Target, small ribosomal subunit protein bS18 from the Microgenomates group: MEEVKTRSKKFCHFCKTRTEPRYFDMQSLRRHLSDRGRIVPKMRTGTCAKHQRIVGREIKRARHLAILPFTIRI

Starting nanobody: QVQLQESGGGLEQPGGSLRLSCATSGVSGGLLHVGWYRQAPGKQRELVATFLIREGPQYADFVEGRFTISRDNAKNTVYLQMNGLRPEDTAVYYCHAPLRSRYSPGPDHYWGQGTQVTVSS

Predicted complex (target, then binder):
């Protein structure tokens, strides 16, 4: 039997607002980047697995177009 | 170096129209993604539309075909034609351009001063 929690699924901003991550929308995507420009894990933002995959794809495109930063390695 | 200047805001009736202008300087306008964000009181700034260098116009979903972004490279100006205005479009509209930085892995972000759009309820 799968473990089923009695609590509701974590809130996903995109699900709640019925929106999708888009590469040209840097304001929406920047909440998914750390101060060093790393893509933040879904657990930290509450983003569902589906939207987290889309966020990753859209951020990578935005980096290529110089709309968002690449990761800073120190 | 890069400067953005908005104009064209004002007061309108529901269903009315306004045309916003964003004049760019310090680099050729054809070398910038130039877009519009808006911020209403008490809300976070949100994308309205952007004109990407190669891909052209992109719009937020709430625009619903009411606004059109265009670019005039000879004048280094990007326009936002706003039709079918609604009271919820009331906000300060900011022009925005990211630019590749020679010295960092991320873009520098340039913003204009903002122009007020008010749609009576």
């Amino acid at each position: 039997m799968e473990e089923v929690k009695t609590r509701s699924k974590k809130f996903c901003h995109f699900c709640k607002t019925r929106t999708e991550p888009r590469y040209f929308d840097m304001q929406s995507l920047r909440r998914h980047l750390s101060d060093r420009g790393r893509i933040v894990p879904k657990m930290r933002t509450g983003t569902c697995a589906k939207h987290q995959r889309i966020v990753g794809r859209e951020i990578k495109r935005a980096r290529h177009l110089a709309i968002l930063p690449f990761t800073i390695r120190i | 170096q890069v400067q953005l200047q908005e104009s064209g805001g004002g007061l309108e009736q529901p269903g009315g129209s306004l045309r916003l202008s964003c004049a760019t300087s310090g680099v050729s306008g054809g070398l910038l993604h130039v877009g519009w964000y808006r911020q209403a009181p008490g809300k976070q700034r949100e994308l309205v539309a952007t004109f990407l260098i190669r891909e052209g116009p992109q719009y937020a979903d709430f625009v619903e075909g009411r606004f059109t972004i265009s670019r005039d490279n000879a004048k280094n100006t990007v326009y936002l034609q706003m039709n079918g205005l609604r009271p919820e479009d009331t906000a300060v509209y900011y022009c925005h351009a990211p630019l590749r930085s020679r010295y960092s892995p991320g873009p520098d972000h340039y913003w204009g001063q903002g122009t007020q759009v008010t749609v009576s309820s």

The site centres on two target stretches, Arg22 to Gln27 and the largely hydrophobic Leu65 to Ile72. All three nanobody CDR loops and part of the framework meet it. Numbering is sequential along each chain, not by an antibody scheme. The structures are predicted, and every change in binding is computed from them, not measured.

## Round 1

Problem: What happens with leucine in place of Pro98 and glutamate in place of His109, both in CDR3?

Solution: The pair is predicted to bind better and becomes the running best. Leu98 keeps proline's contact with target Ile67 and adds Met26. Glu109 trades histidine's packing against target Met26 for a hydrogen bond to Gln27 and a salt bridge with Arg30. Either gain could outweigh binder His33 losing target Leu65 and Ile67.

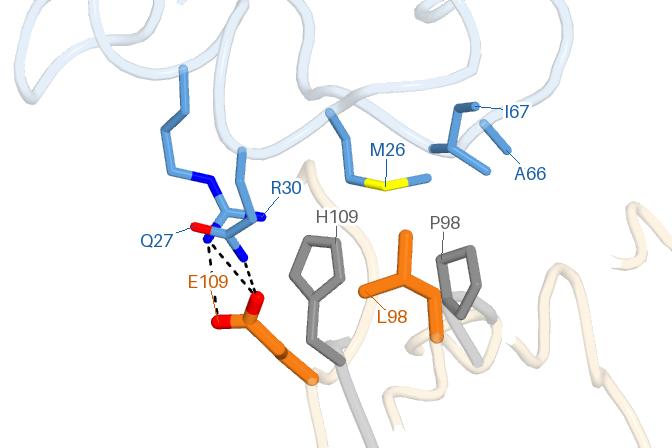
Leu98 and Glu109 appear in orange, the old side chains in gray, and target Met26, Gln27, Arg30, Ala66 and Ile67 in blue. Here and below, any dashes link polar atoms that lie close in one sampled model; the text follows the consensus of the predictions, so the two can differ.

## Round 2

Problem: How does methionine in place of Gly106 fare in CDR3?

Solution: It comes out behind in the prediction. Glycine only grazes target Pro69, whereas methionine reaches target Leu33, Asp35 and Leu68. Binder His33 and His96 lose target Met26, however, so the added bulk may disturb existing packing.

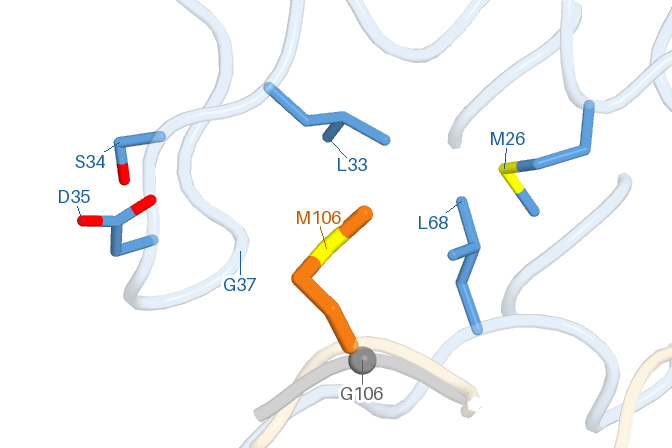
Methionine replaces Gly106, with target Met26, Leu33, Ser34, Asp35, Gly37 and Leu68 drawn and the old binder overlaid on the new pose.

## Round 3

Problem: What does leucine in place of Gln58 do in CDR2?

Solution: The variant is predicted to bind far worse. Glutamine rests against target Phe24. Leucine might seem suited to that ring, but no reliable complex emerges to explain the loss.

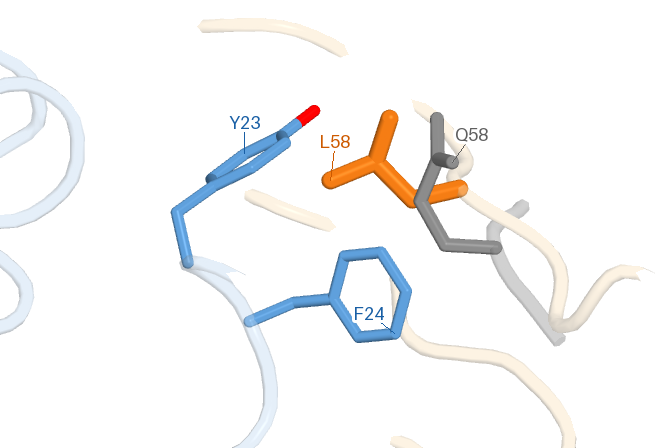
Leucine replaces Gln58 near target Tyr23 and Phe24.

## Round 4

Problem: What follows from phenylalanine in place of Tyr59 in CDR2?

Solution: Predicted binding is about level, and Tyr59 stays. Both rings merely brush target Phe24, so the hydroxyl appears to matter little.

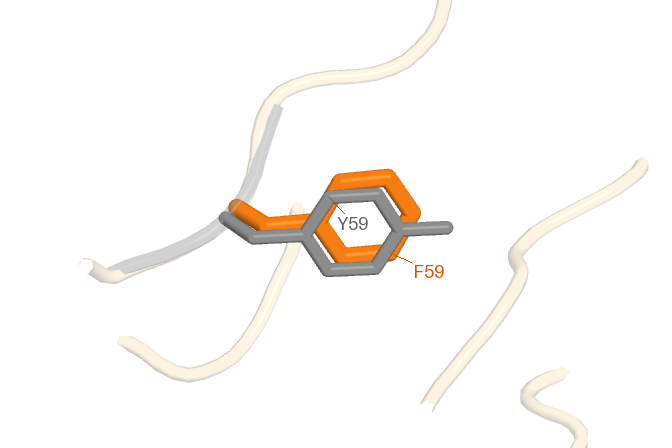
Phenylalanine replaces Tyr59, with no target residue close enough to draw.

## Round 5

Problem: How does CDR2 respond to tyrosine in place of Gln58?

Solution: The design comes out far behind in the prediction. Glutamine's contact with target Phe24 gives way to an uncertain placement. Perhaps tyrosine and leucine are both too broad here.

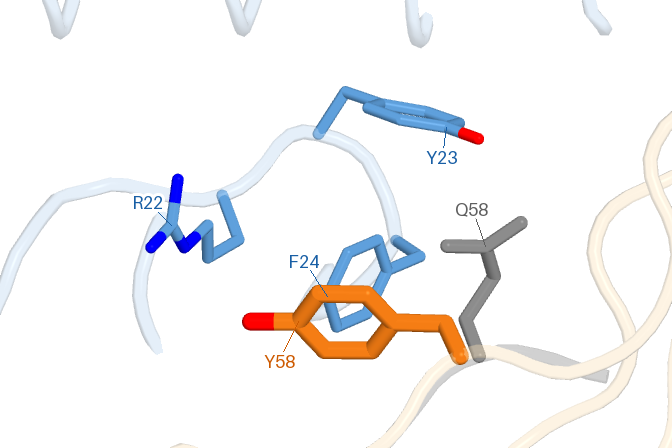
Tyrosine replaces Gln58, overlaid on the earlier pose with target Arg22, Tyr23 and Phe24.

## Round 6

Problem: What about proline in place of Leu32 in CDR1, with arginine in place of Gly106 in CDR3?

Solution: This pair is predicted to bind far worse. Leucine's packing against target Ala66 and Ile67 disappears, neither new residue makes lasting contact, and binder Glu55 loses its hydrogen bond to target Tyr23. Either replacement could be responsible.

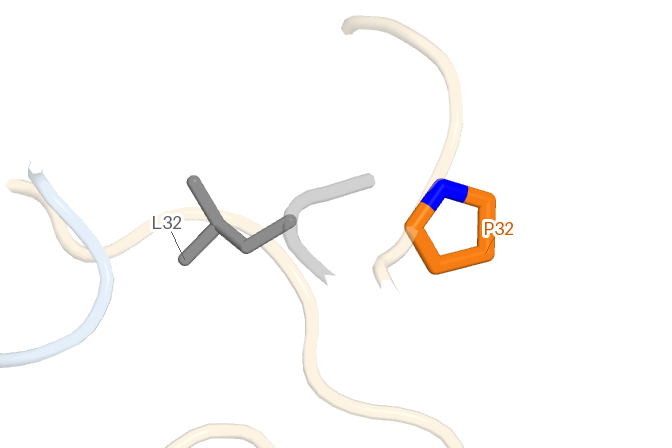
Proline replaces Leu32, with the old binder overlaid on the new pose and no target residue within drawing range.

## Round 7

Problem: What is the effect of leucine in place of Pro107 in CDR3?

Solution: The prediction puts it far behind. Proline touches target Ile67 and Leu68, while leucine keeps only Leu68. Binder Pro105 also loses target Ile72, suggesting that the rigid ring at 107 helps shape the loop.

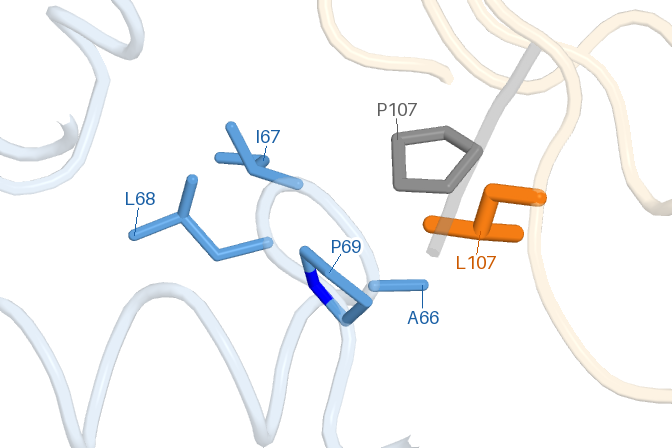
Leucine replaces Pro107 beside target Ala66, Ile67, Leu68 and Pro69.

## Round 8

Problem: How does valine in place of Leu32 in CDR1 fare alongside leucine in place of Arg54 in CDR2?

Solution: Predicted binding is far worse. In the running best, Leu32 meets target Ala66 and Ile67, and Arg54 meets target Leu65. The variant cannot be placed reliably, so contacts cannot separate the two replacements.

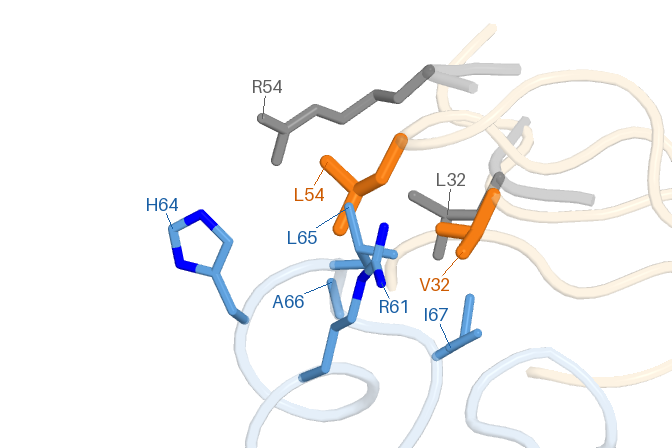
Valine replaces Leu32 and leucine replaces Arg54, overlaid on the earlier pose with target Arg61, His64, Leu65, Ala66 and Ile67.

## Round 9

Problem: What does valine in place of Leu32 do alone?

Solution: It comes out ahead in the prediction and joins the running best. Valine keeps target Ala66 and Ile67, and its smaller size may let neighbours settle: binder Arg100 gains target Ala66, and Glu109 gains target Met26 as His33 and His96 release it. Round 8 differs only by Leu54, which implicates that replacement in the earlier loss.

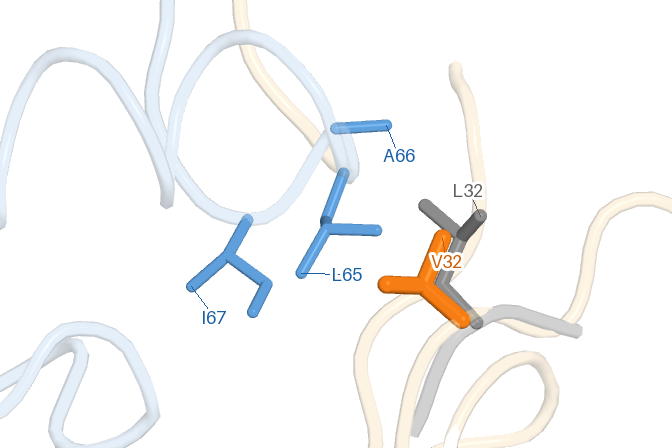
Valine replaces Leu32 beside target Leu65, Ala66 and Ile67.

## Round 10

Problem: What results from leucine in place of Val32 in CDR1 and isoleucine in place of Leu98 in CDR3?

Solution: The design is predicted to bind far worse. The old residues together cover target Met26, Ala66 and Ile67, but the variant has no dependable pose. Only Ile98 distinguishes it from the round 1 design, suggesting that branching next to the backbone fits poorly there.

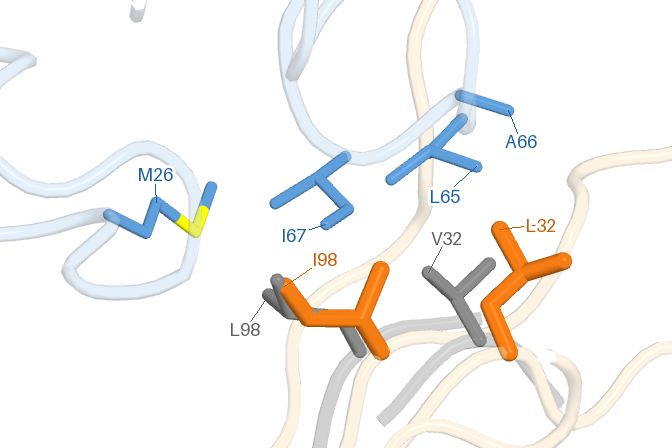
Leucine replaces Val32 and isoleucine replaces Leu98 near target Met26, Leu65, Ala66 and Ile67.

## Round 11

Problem: What happens with glutamine in place of Glu55 in CDR2 and valine in place of Pro107 in CDR3?

Solution: Together they come out far behind in the prediction. Neutral Gln55 keeps target Leu65 but loses the salt bridge with Arg61 and the hydrogen bond and packing with Tyr23. Val107 only skims target Ala66 and Ile67, giving up proline's fit against Ile67 and Leu68. Both losses plausibly contribute.

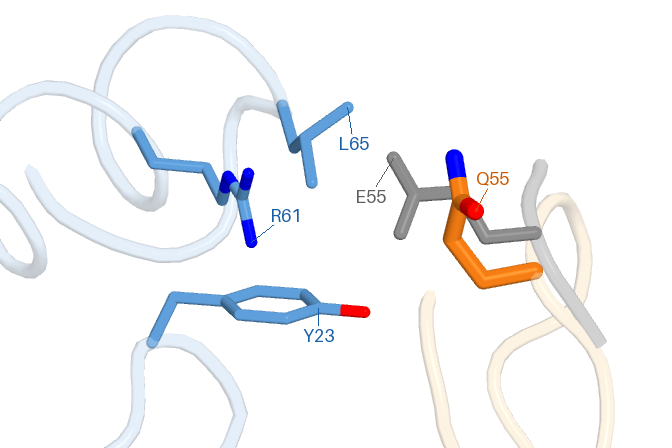
Glutamine replaces Glu55 near target Tyr23, Arg61 and Leu65.

## Round 12

Problem: How does CDR3 respond to tyrosine in place of Arg100?

Solution: The variant is predicted to bind far worse. Both residues lie against target Ala66, so the contacts leave this unexplained.

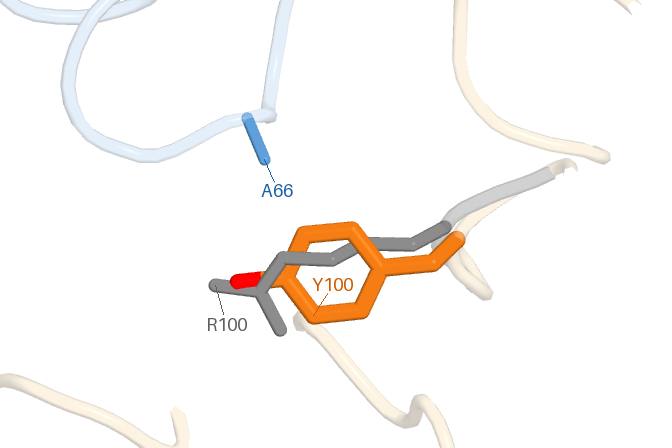
Tyrosine replaces Arg100 beside target Ala66.

## Round 13

Problem: What if lysine in place of Arg54, in CDR2, accompanies tyrosine in place of Arg100?

Solution: This also comes out far behind in the prediction. The arginines' respective contacts with target Leu65 and Ala66 nearly vanish. Tyr100 is already costly alone, so lysine's share is unclear.

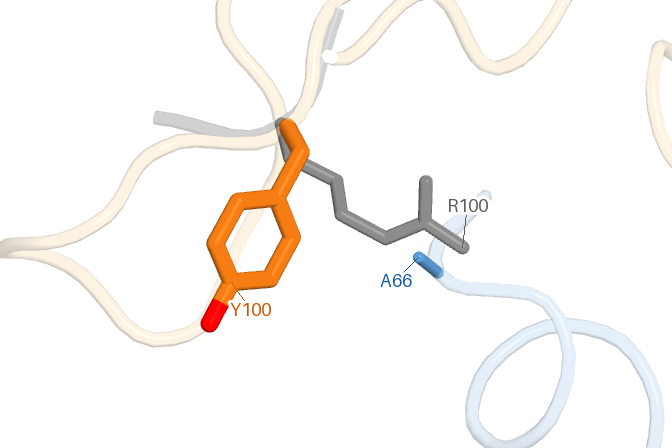
Tyrosine replaces Arg100 in the double variant, with target Ala66 drawn.

## Round 14

Problem: What does valine in place of Leu98 do in CDR3?

Solution: Far worse binding is predicted. Leucine spans target Met26 and Ile67, while valine yields no trustworthy complex. Like isoleucine, it branches next to the backbone, supporting the idea that shape matters here.

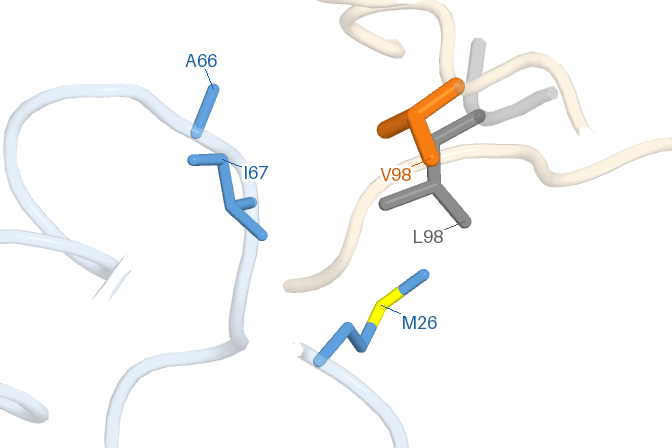
Valine replaces Leu98 near target Met26, Ala66 and Ile67.

## Round 15

Problem: How does glutamate in place of Pro105 fare in CDR3?

Solution: It is predicted to bind worse. Proline sits against target Ile72, whereas glutamate hardly reaches Pro69 and Phe70. A hydrophobic contact seems to be lost without compensation.

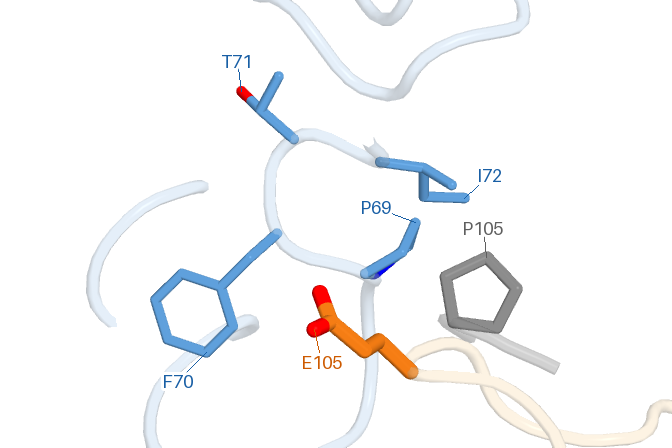
Glutamate replaces Pro105 near target Pro69, Phe70, Thr71 and Ile72.

## Round 16

Problem: What follows from leucine in place of His33 in CDR1 and lysine in place of Gln58 in CDR2?

Solution: The pair comes out ahead in the prediction and becomes the running best. His33 has no stable contact by now, while leucine meets hydrophobic target Ile67, which binder Leu52 also gains and Val32 loses. Lysine, slender and polar-tipped like glutamine, keeps the hydrogen bond to target Tyr23 and the packing against Phe24. The new packing may explain the gain, but neither replacement is tested alone.

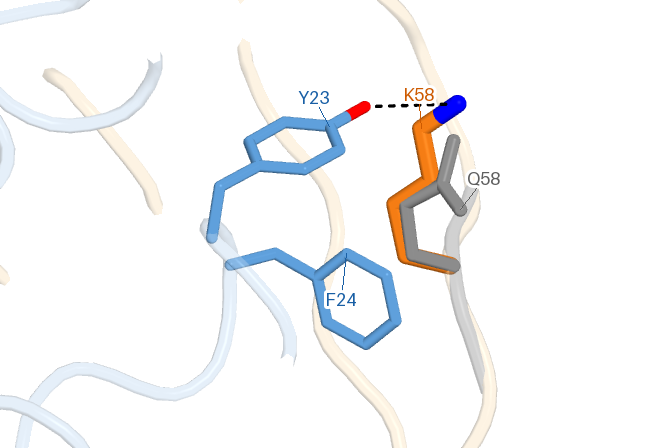
Lysine replaces Gln58 beside target Tyr23 and Phe24.

## Round 17

Problem: What about glutamate in place of Tyr59 in CDR2, with asparagine in place of Pro105 in CDR3?

Solution: The prediction is roughly a tie, and the running best stands. Position 59 still only grazes target Phe24. Asn105 gives up target Ile72 but contacts Pro69 and Phe70 and hydrogen-bonds to the latter's backbone, perhaps an even trade.

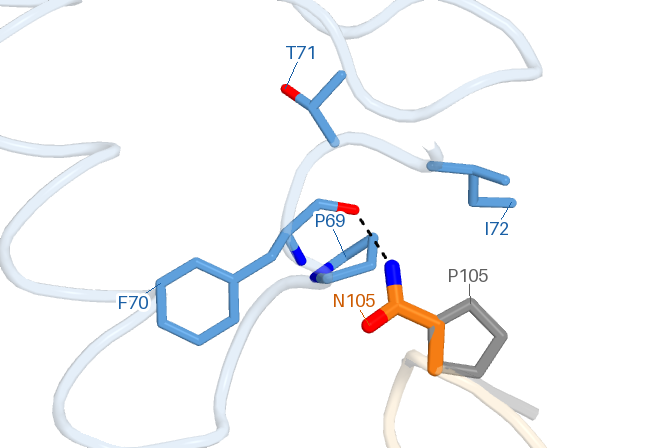
Asparagine replaces Pro105 near target Pro69, Phe70, Thr71 and Ile72.

## What this target wants

The overall best, from round 16, carries Val32, Leu33, Lys58, Leu98 and Glu109. It is predicted to bind far better than the start, through a confidently modelled interface.

Final sequence: QVQLQESGGGLEQPGGSLRLSCATSGVSGGLVLVGWYRQAPGKQRELVATFLIREGPKYADFVEGRFTISRDNAKNTVYLQMNGLRPEDTAVYYCHALLRSRYSPGPDEYWGQGTQVTVSS

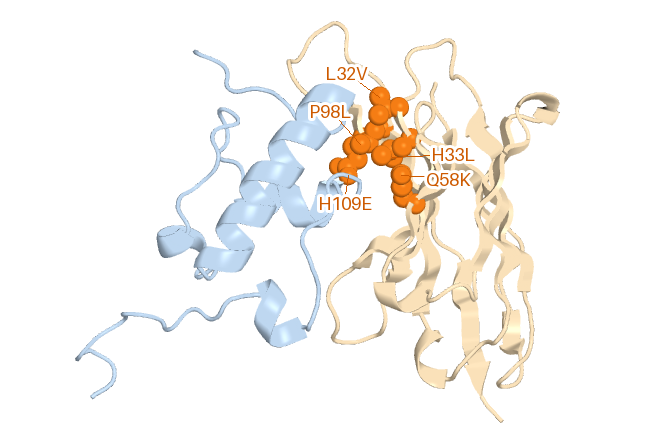
The final complex shows the target in pale blue and the binder in pale orange, with side chains changed from the start as orange spheres.

The predictions favor closely fitted hydrophobic side chains over target Met26, Ala66 and Ile67: valine at binder position 32 and leucine at 33 and 98. Further along CDR3, Pro107 covers target Ile67 and Leu68, and Pro105 meets target Ile72, although asparagine appears tolerable at 105.

Around target Tyr23 and Phe24, the favored design combines packing from binder Leu47, Thr50 and Leu52 with flexible hydrogen-bonding side chains, Glu55 and Lys58. Binder Tyr37 hydrogen-bonds to target Asp25, and the binder's acidic Asp61 and Glu109 pair with target Arg22 and Arg30. Position 59 seems permissive.

The predictions also favor keeping binder Arg54, Arg100 and Gly106. They disfavor leucine or tyrosine at 58, valine or isoleucine at 98, glutamate at 105 and leucine at 107. Even on this hydrophobic surface, a side chain's shape appears to count as much as its hydrophobicity.